# Designing an antibody against dihydroneopterin aldolase

Target, from Colibacter massiliensis: MDEILITGLTFQGYHGCLPEERKAPQPFIIDLALRLDLSAAAATDDLTNTVDYDKVCLITAAVVEGIPRNLIETVASSVCDALLREFAPLASVAVTLHKPQAPVRRNFSDIAVHMERVRHE

Starting antibody Fv: VH: EVQLLESGGGLEQPGGSLRLSCVVSGFTISDYRNNWVRQAPGKGLEWVAIIVMSPFNTYHADSVKGRFTISRDDSKNTLFLQMNNLRAEDTAVYYCTTRRFFWDPELSDFWGQGTLVTVSS VL: DIVMTQSPLSLPVSPGEPASISCRSTQSVDDLLDIYVDWYLQKPGQSPQLLIYLASKRASGVPDRFSGSGSGTYFTLKISRVEAEDFGVYYCVQNLYGISTFGQGTKLEIK

Predicted complex (target, then binder):
């Protein structure tokens, strides 16, 4: 199954459990792997046989810049669900959501969740 | 004190162009989702375009795609709508509107007073 | 695209009477966590003002005679006792995933 990879989508959001996280935005970085059959698009050079990248980015932004959630797991799951709902050709969506400024009392370069959702029914 | 001031409306001929501005004070426009919504005389409300907190992500209603462009200048705290190839059906009052969806149980929903665009021969 | 259909389009009512306005979407407007339906009132000569957000939550300063409910594709705004200041045009709006669509409007007018 072919993939479309969109990496490094950067948004500002308020996700987290701490009160200060709800008062000032912080960066969240999204990597997407969209799984679908691209053979028809490649054979015909026809935009109608693939997904609209601008709309993918809009929907992802609507979730990540939307209602604050306690868990980045919830945000990542919501992105997967939204993209599967809005783009019928997608067989699966994998999301890596990075929260590099997470308020953890340890030295780290990044904290991220990786989540995949496969279309059923 | 929050204030949204639209300007740039007026009379124009079909095929002409106008640029609407919405100058915002009292908050930082890049922390919000920003919209243009229009209302033809005697008609209902119609969403026109959105720019999300990330300025790379814009989306336009099908009725204006290819003719109108929403944009934002963060240094001037100003939202714009560039309207090209105007048609008679674009005649409306144009509102800028900004909404903060996060954690605040006292939801903030801001609308300007509107600026009238008239397109006629 | 999601279409929002309001009923009725005109609702004559006497002050003191209840009013009920419905809104139907062509598809679900929730993300399994929240329901993305708002209600606005536009009084003559004014900008729209938010009454209800997330289907059932009252915006700041909105009297408790206004209530919103619904799920799936069917949503209702109720006014328990219409007051003189409540007359105007009511709009339902879906705003799932950043794209907003308005219902046609319901004109609440004096009977």
């Amino acid at each position: 199954m072919d993939e479309i990879l969109i990496t490094g989508l950067t948004f500002q959001g308020y996700h987290g459990c701490l009160p200060e996280e709800r008062k000032a935005p912080q960066p969240f970085i999204i990597d997407l792997a969209l799984r679908l059959d691209l053979s028809a698009a490649a054979a015909t050079d026809d935009l109608t046989n693939t997904v609209d990248y601008d709309k993918v980015c809009l929907i992802t932004a609507a979730v990540v810049e939307g209602i604050p959630r306690n868990l980045i797991e919830t945000v990542a799951s919501s992105v997967c669900d939204a993209l599967l709902r809005e783009f019928a050709p997608l067989a699966s969506v994998a999301v890596t959501l990075h929260k590099p400024q997470a308020p953890v009392r340890r030295n780290f370069s990044d904290i991220a969740v990786h989540m995949e959702r496969v279309r059923h029914e | 004190e929050v204030q949204l001031l639209e300007s740039g409306g007026g009379l124009e001929q079909p095929g002409g162009s106008l640029r609407l501005s919405c100058v915002v004070s009292g908050f930082t426009i890049s922390d919000y989702r920003n919209n243009w919504v229009r209302q033809a005389p005697g008609k209902g409300l119609e969403w026109v375009a959105i720019i999300v907190m990330s300025p790379f992500n814009t989306y336009h209603a099908d009725s204006v795609k290819g003719r109108f462009t929403i944009s934002r200048d963060d240094s001037k705290n100003t939202l714009f709508l560039q309207m090209n190839n105007l048609r008679a059906e674009d005649t409306a009052v144009y509102y800028c509107t900004t909404r903060r969806f996060f954690w605040d149980p006292e939801l903030s929903d801001f609308w300007g007073q509107g600026t009238l665009v008239t397109v006629s021969s | 695209d999601i279409v929002m259909t309001q009923s009725p389009l005109s609702l004559p009512v006497s002050p003191g009477e209840p009013a009920s306005i419905s809104c139907r979407s062509t598809q679900s407007v929730d993300d399994l966590l929240d329901i993305y339906v708002d209600w606005y009132l536009q009084k003559p000569g004014q900008s729209p003002q938010l009454l209800i957000y997330l289907a059932s939550k009252r915006a700041s300063g909105v009297p408790d005679r206004f209530s919103g409910s619904g799920s799936g594709t069917y949503f209702t705004l109720k006014i328990s006792r219409v007051e003189a200041e409540d007359f105007g045009v009511y709009y339902c709006v879906q705003n799932l995933y950043g794209i907003s669509t308005f219902g046609q409007g319901t004109k609440l007018e004096i009977k």

Heavy-chain residues are marked H: and light-chain residues L:, each numbered sequentially; unprefixed residues are the target's. All structures and binding outcomes here are computed predictions, not measurements.

The site centres on a helical stretch around Leu58 to Glu65 and the following loop, which carries Ile67 and Arg69. CDR-H2 meets Glu65, CDR-L3 covers Leu58 and Ile59, and CDR-L1 reaches Arg69 and Arg85. Each candidate is made from, and compared with, the current lead, initially the starting design.

## Candidate 1

Is the variant with H:Tyr59His and L:Tyr36Arg a stronger binder?

Result: No, it is predicted to be far weaker, with no reliable pose. Originally, H:Tyr59 rests on Leu58, while L:Tyr36 touches Ile67 and hydrogen-bonds to Arg69. Arginine beside Arg69 may be repelled, though either substitution could be responsible.

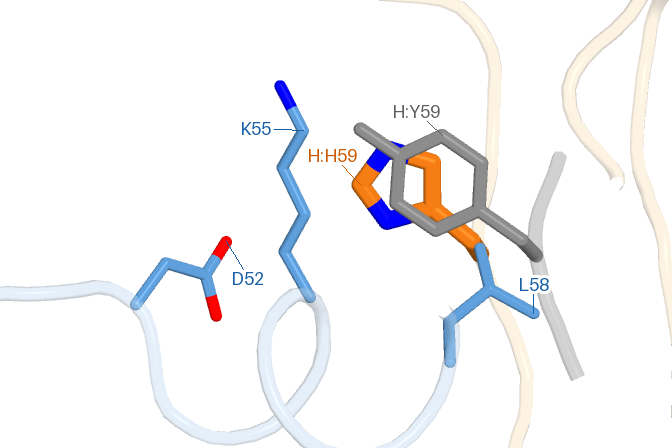
H:Tyr59His near Asp52, Lys55 and Leu58, with the old side chain gray, the new one orange and target residues blue. Throughout, dashed lines are the polar contacts of just the one model drawn; the text goes by what most predictions agree on, which may be fewer bonds.

## Candidate 2

Would H:Asp31Val with L:Tyr97Trp be worth keeping?

Result: No, predicted binding declines. In CDR-L3, tryptophan keeps tyrosine's contacts with Ile59, Val63, Ala82 and Glu86, adding Ala62 and a hydrogen bond to Glu86. However, H:Val31 loses a faint touch on Tyr14, H:Ser54 its backbone bond to Glu65, and H:Phe102 its contact with Pro68. The larger ring may displace the heavy chain.

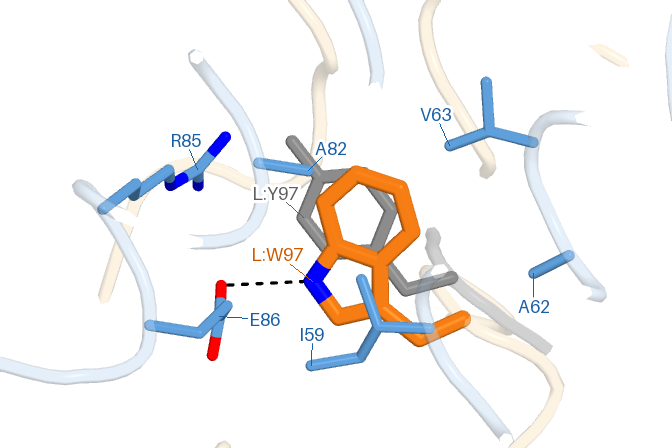
L:Tyr97Trp among Ile59, Ala62, Val63, Ala82 and Glu86.

## Candidate 3

Does H:Phe101Gln strengthen or weaken the complex?

Result: Neither, according to the prediction. This CDR-H3 phenylalanine only grazes Ile67 and Pro68, whereas glutamine lies against Tyr14. H:Asn57 gains a hydrogen bond to the Cys57 backbone while H:Phe102 leaves Pro68, so the changes may cancel. The starting design remains the current lead.

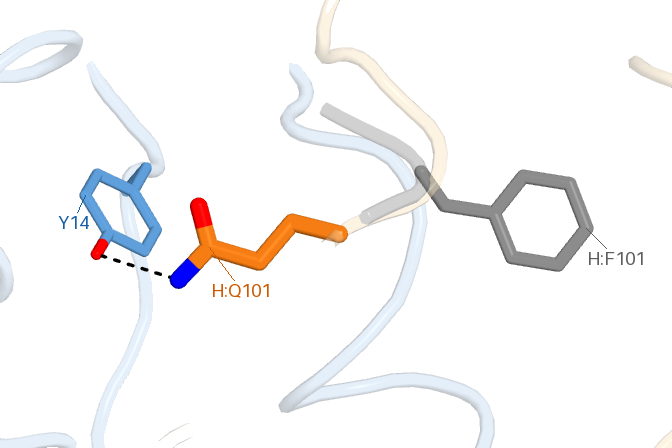
H:Phe101Gln beside Tyr14.

## Candidate 4

Does the variant with H:Asp31Thr and L:Leu54Asn retain less affinity than the current lead?

Result: Yes, its predicted affinity is lower. Threonine brushes Tyr14 as aspartate does, but in CDR-L2 asparagine gives up leucine's contact with Ile67. L:Tyr36 also leaves Ile67, and the L:Asp31 salt bridge to Arg69 disappears. Ile67 probably prefers nonpolar neighbours.

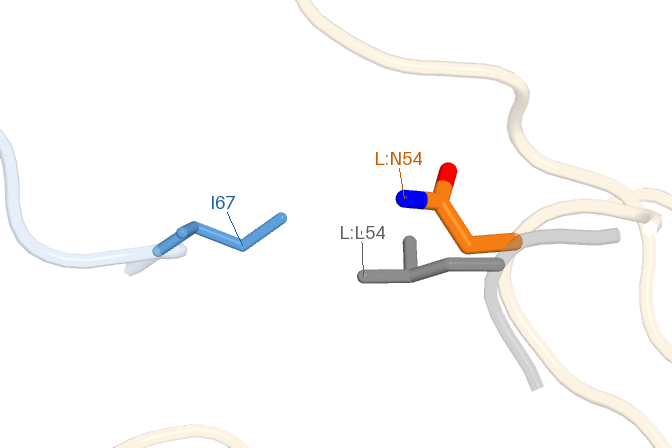
L:Leu54Asn beside Ile67.

## Candidate 5

Is H:Asp31Asn with L:Asp34Gly a gain-of-affinity pair?

Result: No, predicted affinity falls sharply, and no dependable pose emerges. H:Asp31 is marginal to the interface, whereas L:Asp34 in CDR-L1 lies against Ile67 and forms a salt bridge with Arg69. Glycine lacks a side chain for either role, making it the likelier cause.

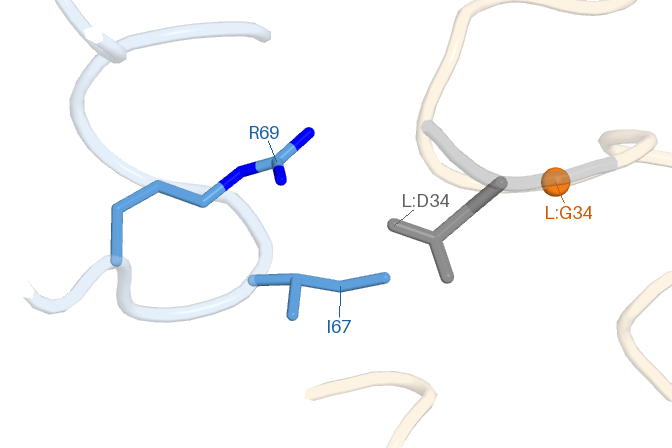
L:Asp34Gly beside Ile67 and Arg69.

## Candidate 6

Should we expect H:Asn57Lys to boost binding?

Result: No, expect a decline. In CDR-H2, asparagine sits against Cys57, but lysine finds no lasting partner. H:Pro55 gains contact with Phe11 while H:Phe102 loses Tyr14. A charged side chain seems ill suited to this largely nonpolar patch.

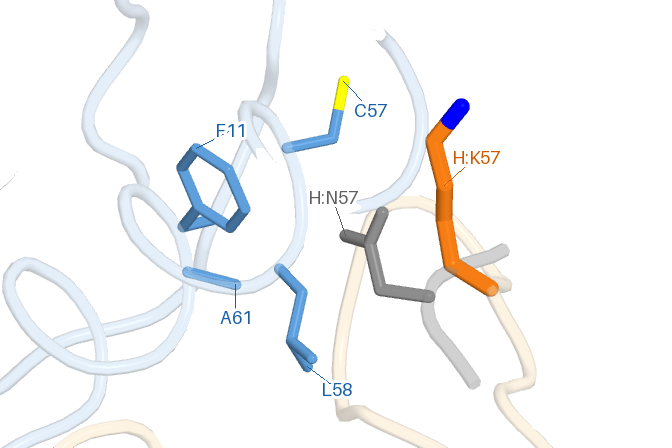
H:Asn57Lys near Phe11, Cys57, Leu58 and Ala61.

## Candidate 7

Is the variant with H:Asn57Leu and L:Ser28Glu a stronger binder?

Result: Yes, it is predicted to be stronger and becomes the current lead. Leucine keeps Cys57 and adds Phe11, plausibly suiting the nonpolar patch. L:Glu28 loses serine's backbone hydrogen bond to Arg85, but L:Asp30 gains a salt bridge there. The pair succeeds although H:Phe102 leaves Tyr14 and Pro68; neither substitution can take sole credit.

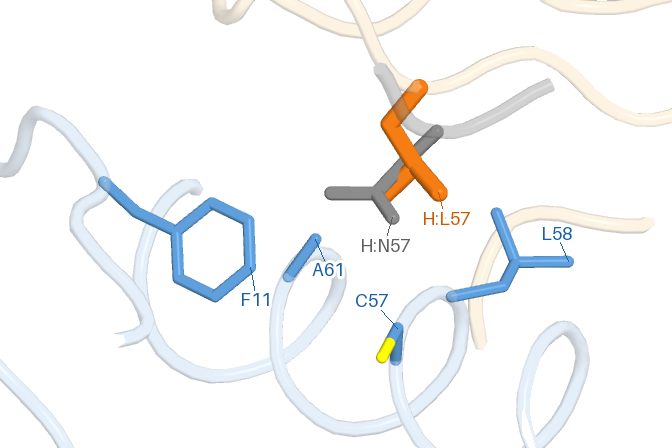
H:Asn57Leu near Phe11, Cys57, Leu58 and Ala61.

## Candidate 8

Would L:Leu33Gly be worth keeping?

Result: Yes, predicted binding improves, and it is carried forward. Glycine surrenders leucine's contact with Arg69, but neighbouring L:Leu32 takes over. L:Asp31 trades its Arg69 salt bridge for a hydrogen bond to Ser78, H:Ile50 meets Leu58, and L:Tyr36 leaves Ile67. Glycine's flexibility may let CDR-L1 settle into a better fit.

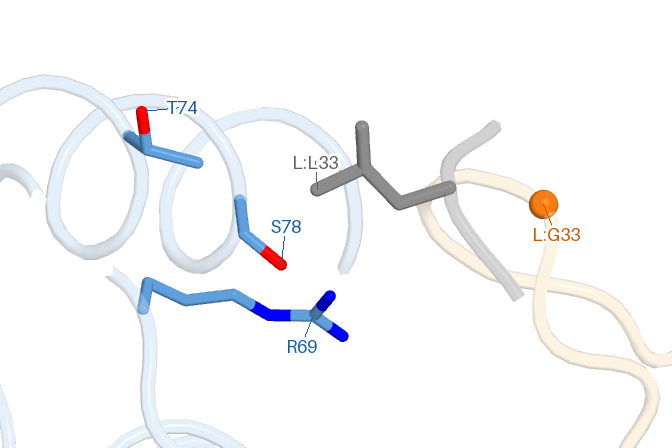
L:Leu33Gly near Arg69, Thr74 and Ser78.

## Candidate 9

Do H:Arg33Trp, H:Glu106Trp, L:Leu96Thr and L:Gly98Leu together strengthen or weaken the complex?

Result: They are predicted to strengthen it, and all four enter the current lead. In CDR-H1, arginine by now only skims the target; tryptophan covers Glu65 and Gly66 and hydrogen-bonds to Glu65. L:Leu98 adds nonpolar contact with Leu58 and Ala62, which glycine scarcely reaches. Elsewhere, L:Gln27 bonds to Glu86 and L:Tyr36 regains Ile67.

L:Thr96 loosens contact with Arg85, and H:106 has no stable partner before or after. Fuller coverage of the helix probably explains the gain, but individual contributions are unresolved.

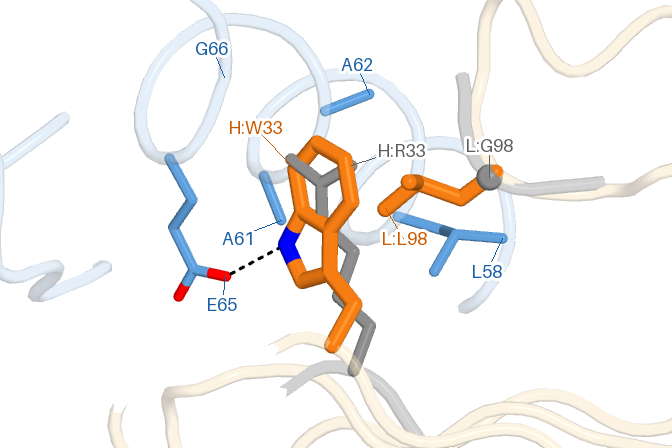
H:Arg33Trp and L:Gly98Leu along Leu58, Ala62, Glu65 and Gly66.

## Candidate 10

Does the variant with H:Ile50Glu and L:Asp31Pro retain less affinity than the current lead?

Result: Yes, far less is predicted, and the pose shifts. Glutamate loses isoleucine's light touch on Leu58, while proline exchanges the Ser78 hydrogen bond for contact with Arg85. CDR-H2 loses contacts with Phe11, Asp52 and Ala61, despite new heavy-chain contacts elsewhere. Charge near Leu58 or a stiffened CDR-L1 could be responsible.

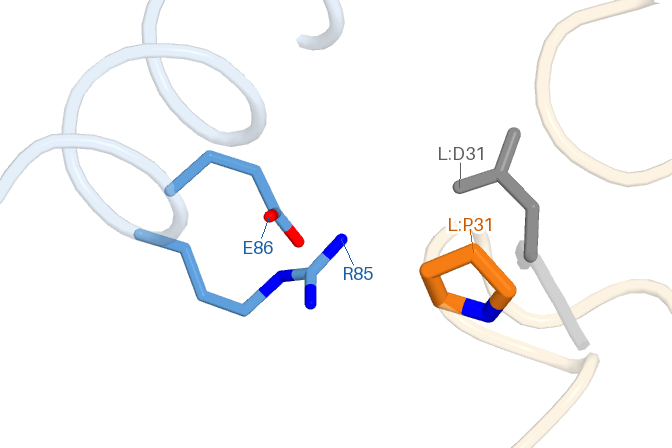
L:Asp31Pro near Arg85 and Glu86, with the old binder laid onto the new pose.

## Candidate 11

Is the combination of H:Tyr59Ile, H:Phe101Ser, L:Tyr97Asn and L:Leu98Asn a gain in affinity?

Result: No, predicted affinity drops steeply, with no trustworthy pose. In the current lead, H:Tyr59 hydrogen-bonds to Asp52 and covers Asp54, Lys55 and Leu58, while H:Phe101 contacts Ile67. L:Tyr97 and L:Leu98 together span Leu58, Ile59, Ala62 and Ala82. Smaller, mostly polar replacements probably remove too much packing.

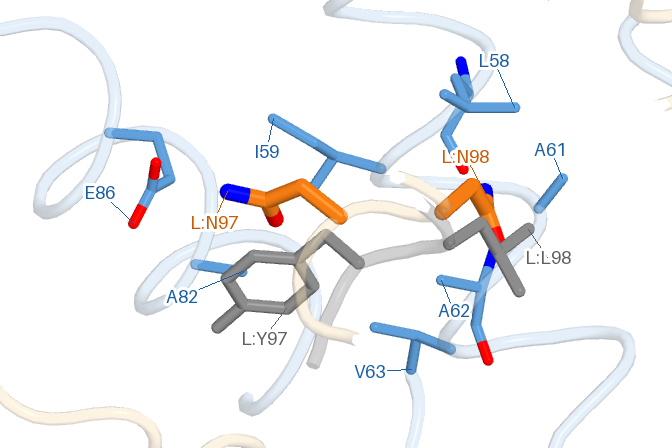
L:Tyr97Asn and L:Leu98Asn near Leu58, Ile59, Ala62 and Ala82, with the variant laid onto the earlier pose.

## Candidate 12

Should we expect H:Trp103Leu with L:Glu28Asp to boost binding?

Result: No, expect little change, so the current lead stays. In CDR-H3, tryptophan rests on Arg22, Pro68 and Arg69, whereas leucine merely brushes Arg22. Either acid at L:28 hardly reaches Arg85. The contacts do not explain why losing the ring costs so little.

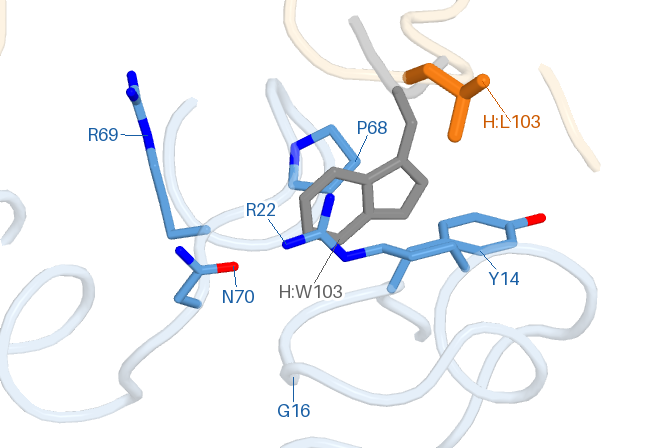
H:Trp103Leu near Arg22, Pro68 and Arg69.

## Candidate 13

Is the variant with H:Tyr59Ile, H:Phe101Tyr, L:Asp30Ser and L:Leu98Gly a stronger binder?

Result: No, it is predicted to be much weaker. H:Ile59 keeps only Leu58, losing the Asp52 hydrogen bond, and H:Tyr101 loosens contact with Ile67. L:Ser30 forfeits both the salt bridge and backbone bond to Arg85, while L:Gly98 uncovers Leu58 and most of Ala62. These losses probably add up.

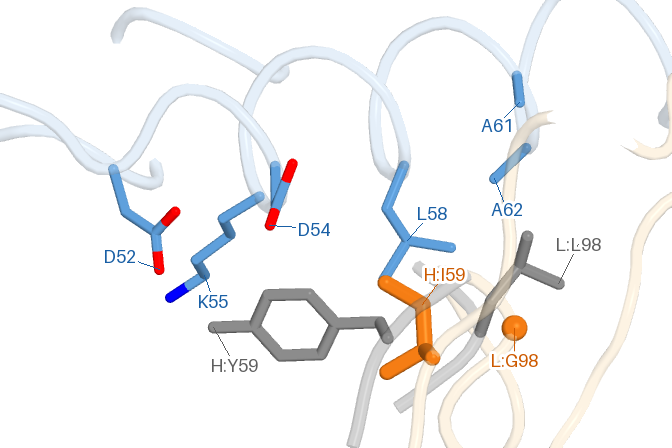
H:Tyr59Ile and L:Leu98Gly near Asp52, Lys55, Leu58 and Ala62.

## Candidate 14

Would H:Trp33Asn be worth keeping?

Result: No, predicted binding declines sharply. Asparagine hardly reaches Glu65, losing tryptophan's hydrogen bond and packing. H:Val52 also leaves Ala61 and Glu65, and H:Met53 loses its backbone bond to Glu65. This single substitution suggests that the large ring helps hold CDR-H2 against the helix.

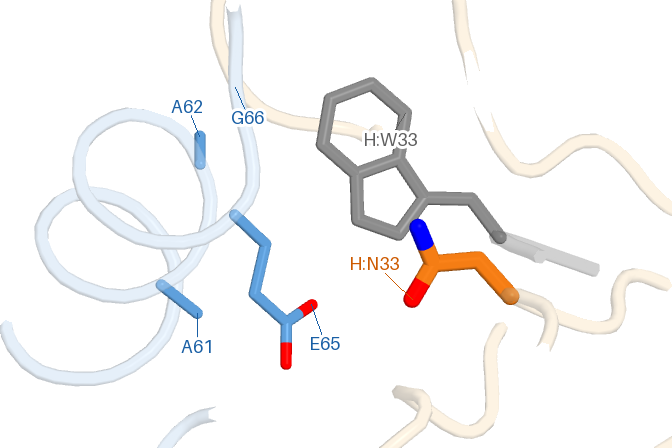
H:Trp33Asn near Ala61, Ala62, Glu65 and Gly66.

## What this target wants

Candidate 9 is the best design, predicted to bind far better than the start. It carries H:Arg33Trp, H:Asn57Leu, H:Glu106Trp, L:Ser28Glu, L:Leu33Gly, L:Leu96Thr and L:Gly98Leu.

Final sequence: VH: EVQLLESGGGLEQPGGSLRLSCVVSGFTISDYWNNWVRQAPGKGLEWVAIIVMSPFLTYHADSVKGRFTISRDDSKNTLFLQMNNLRAEDTAVYYCTTRRFFWDPWLSDFWGQGTLVTVSS VL: DIVMTQSPLSLPVSPGEPASISCRSTQEVDDLGDIYVDWYLQKPGQSPQLLIYLASKRASGVPDRFSGSGSGTYFTLKISRVEAEDFGVYYCVQNTYLISTFGQGTKLEIK

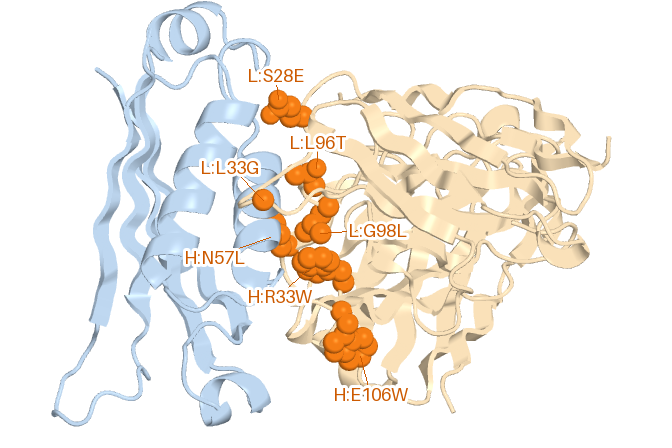
The final complex, with the target pale blue, the binder pale orange and the changed side chains as orange spheres.

The predictions favor tryptophan at H:33, where it can both pack and hydrogen-bond at Glu65, and flexible glycine at L:33. Mostly from combined substitutions, they also favor leucine at H:57 against Phe11 and Cys57, leucine at L:98 over Leu58, and tyrosines at H:59 and L:97. Ile67 appears to suit L:Leu54 and L:Tyr36, while aspartates at L:30 and L:34 complement Arg85 and Arg69.

H:103 and L:28 seem more tolerant. The predictions argue against lysine at H:57, small polar replacements for the main packing residues, and changes that loosen CDR-H2 from Glu65.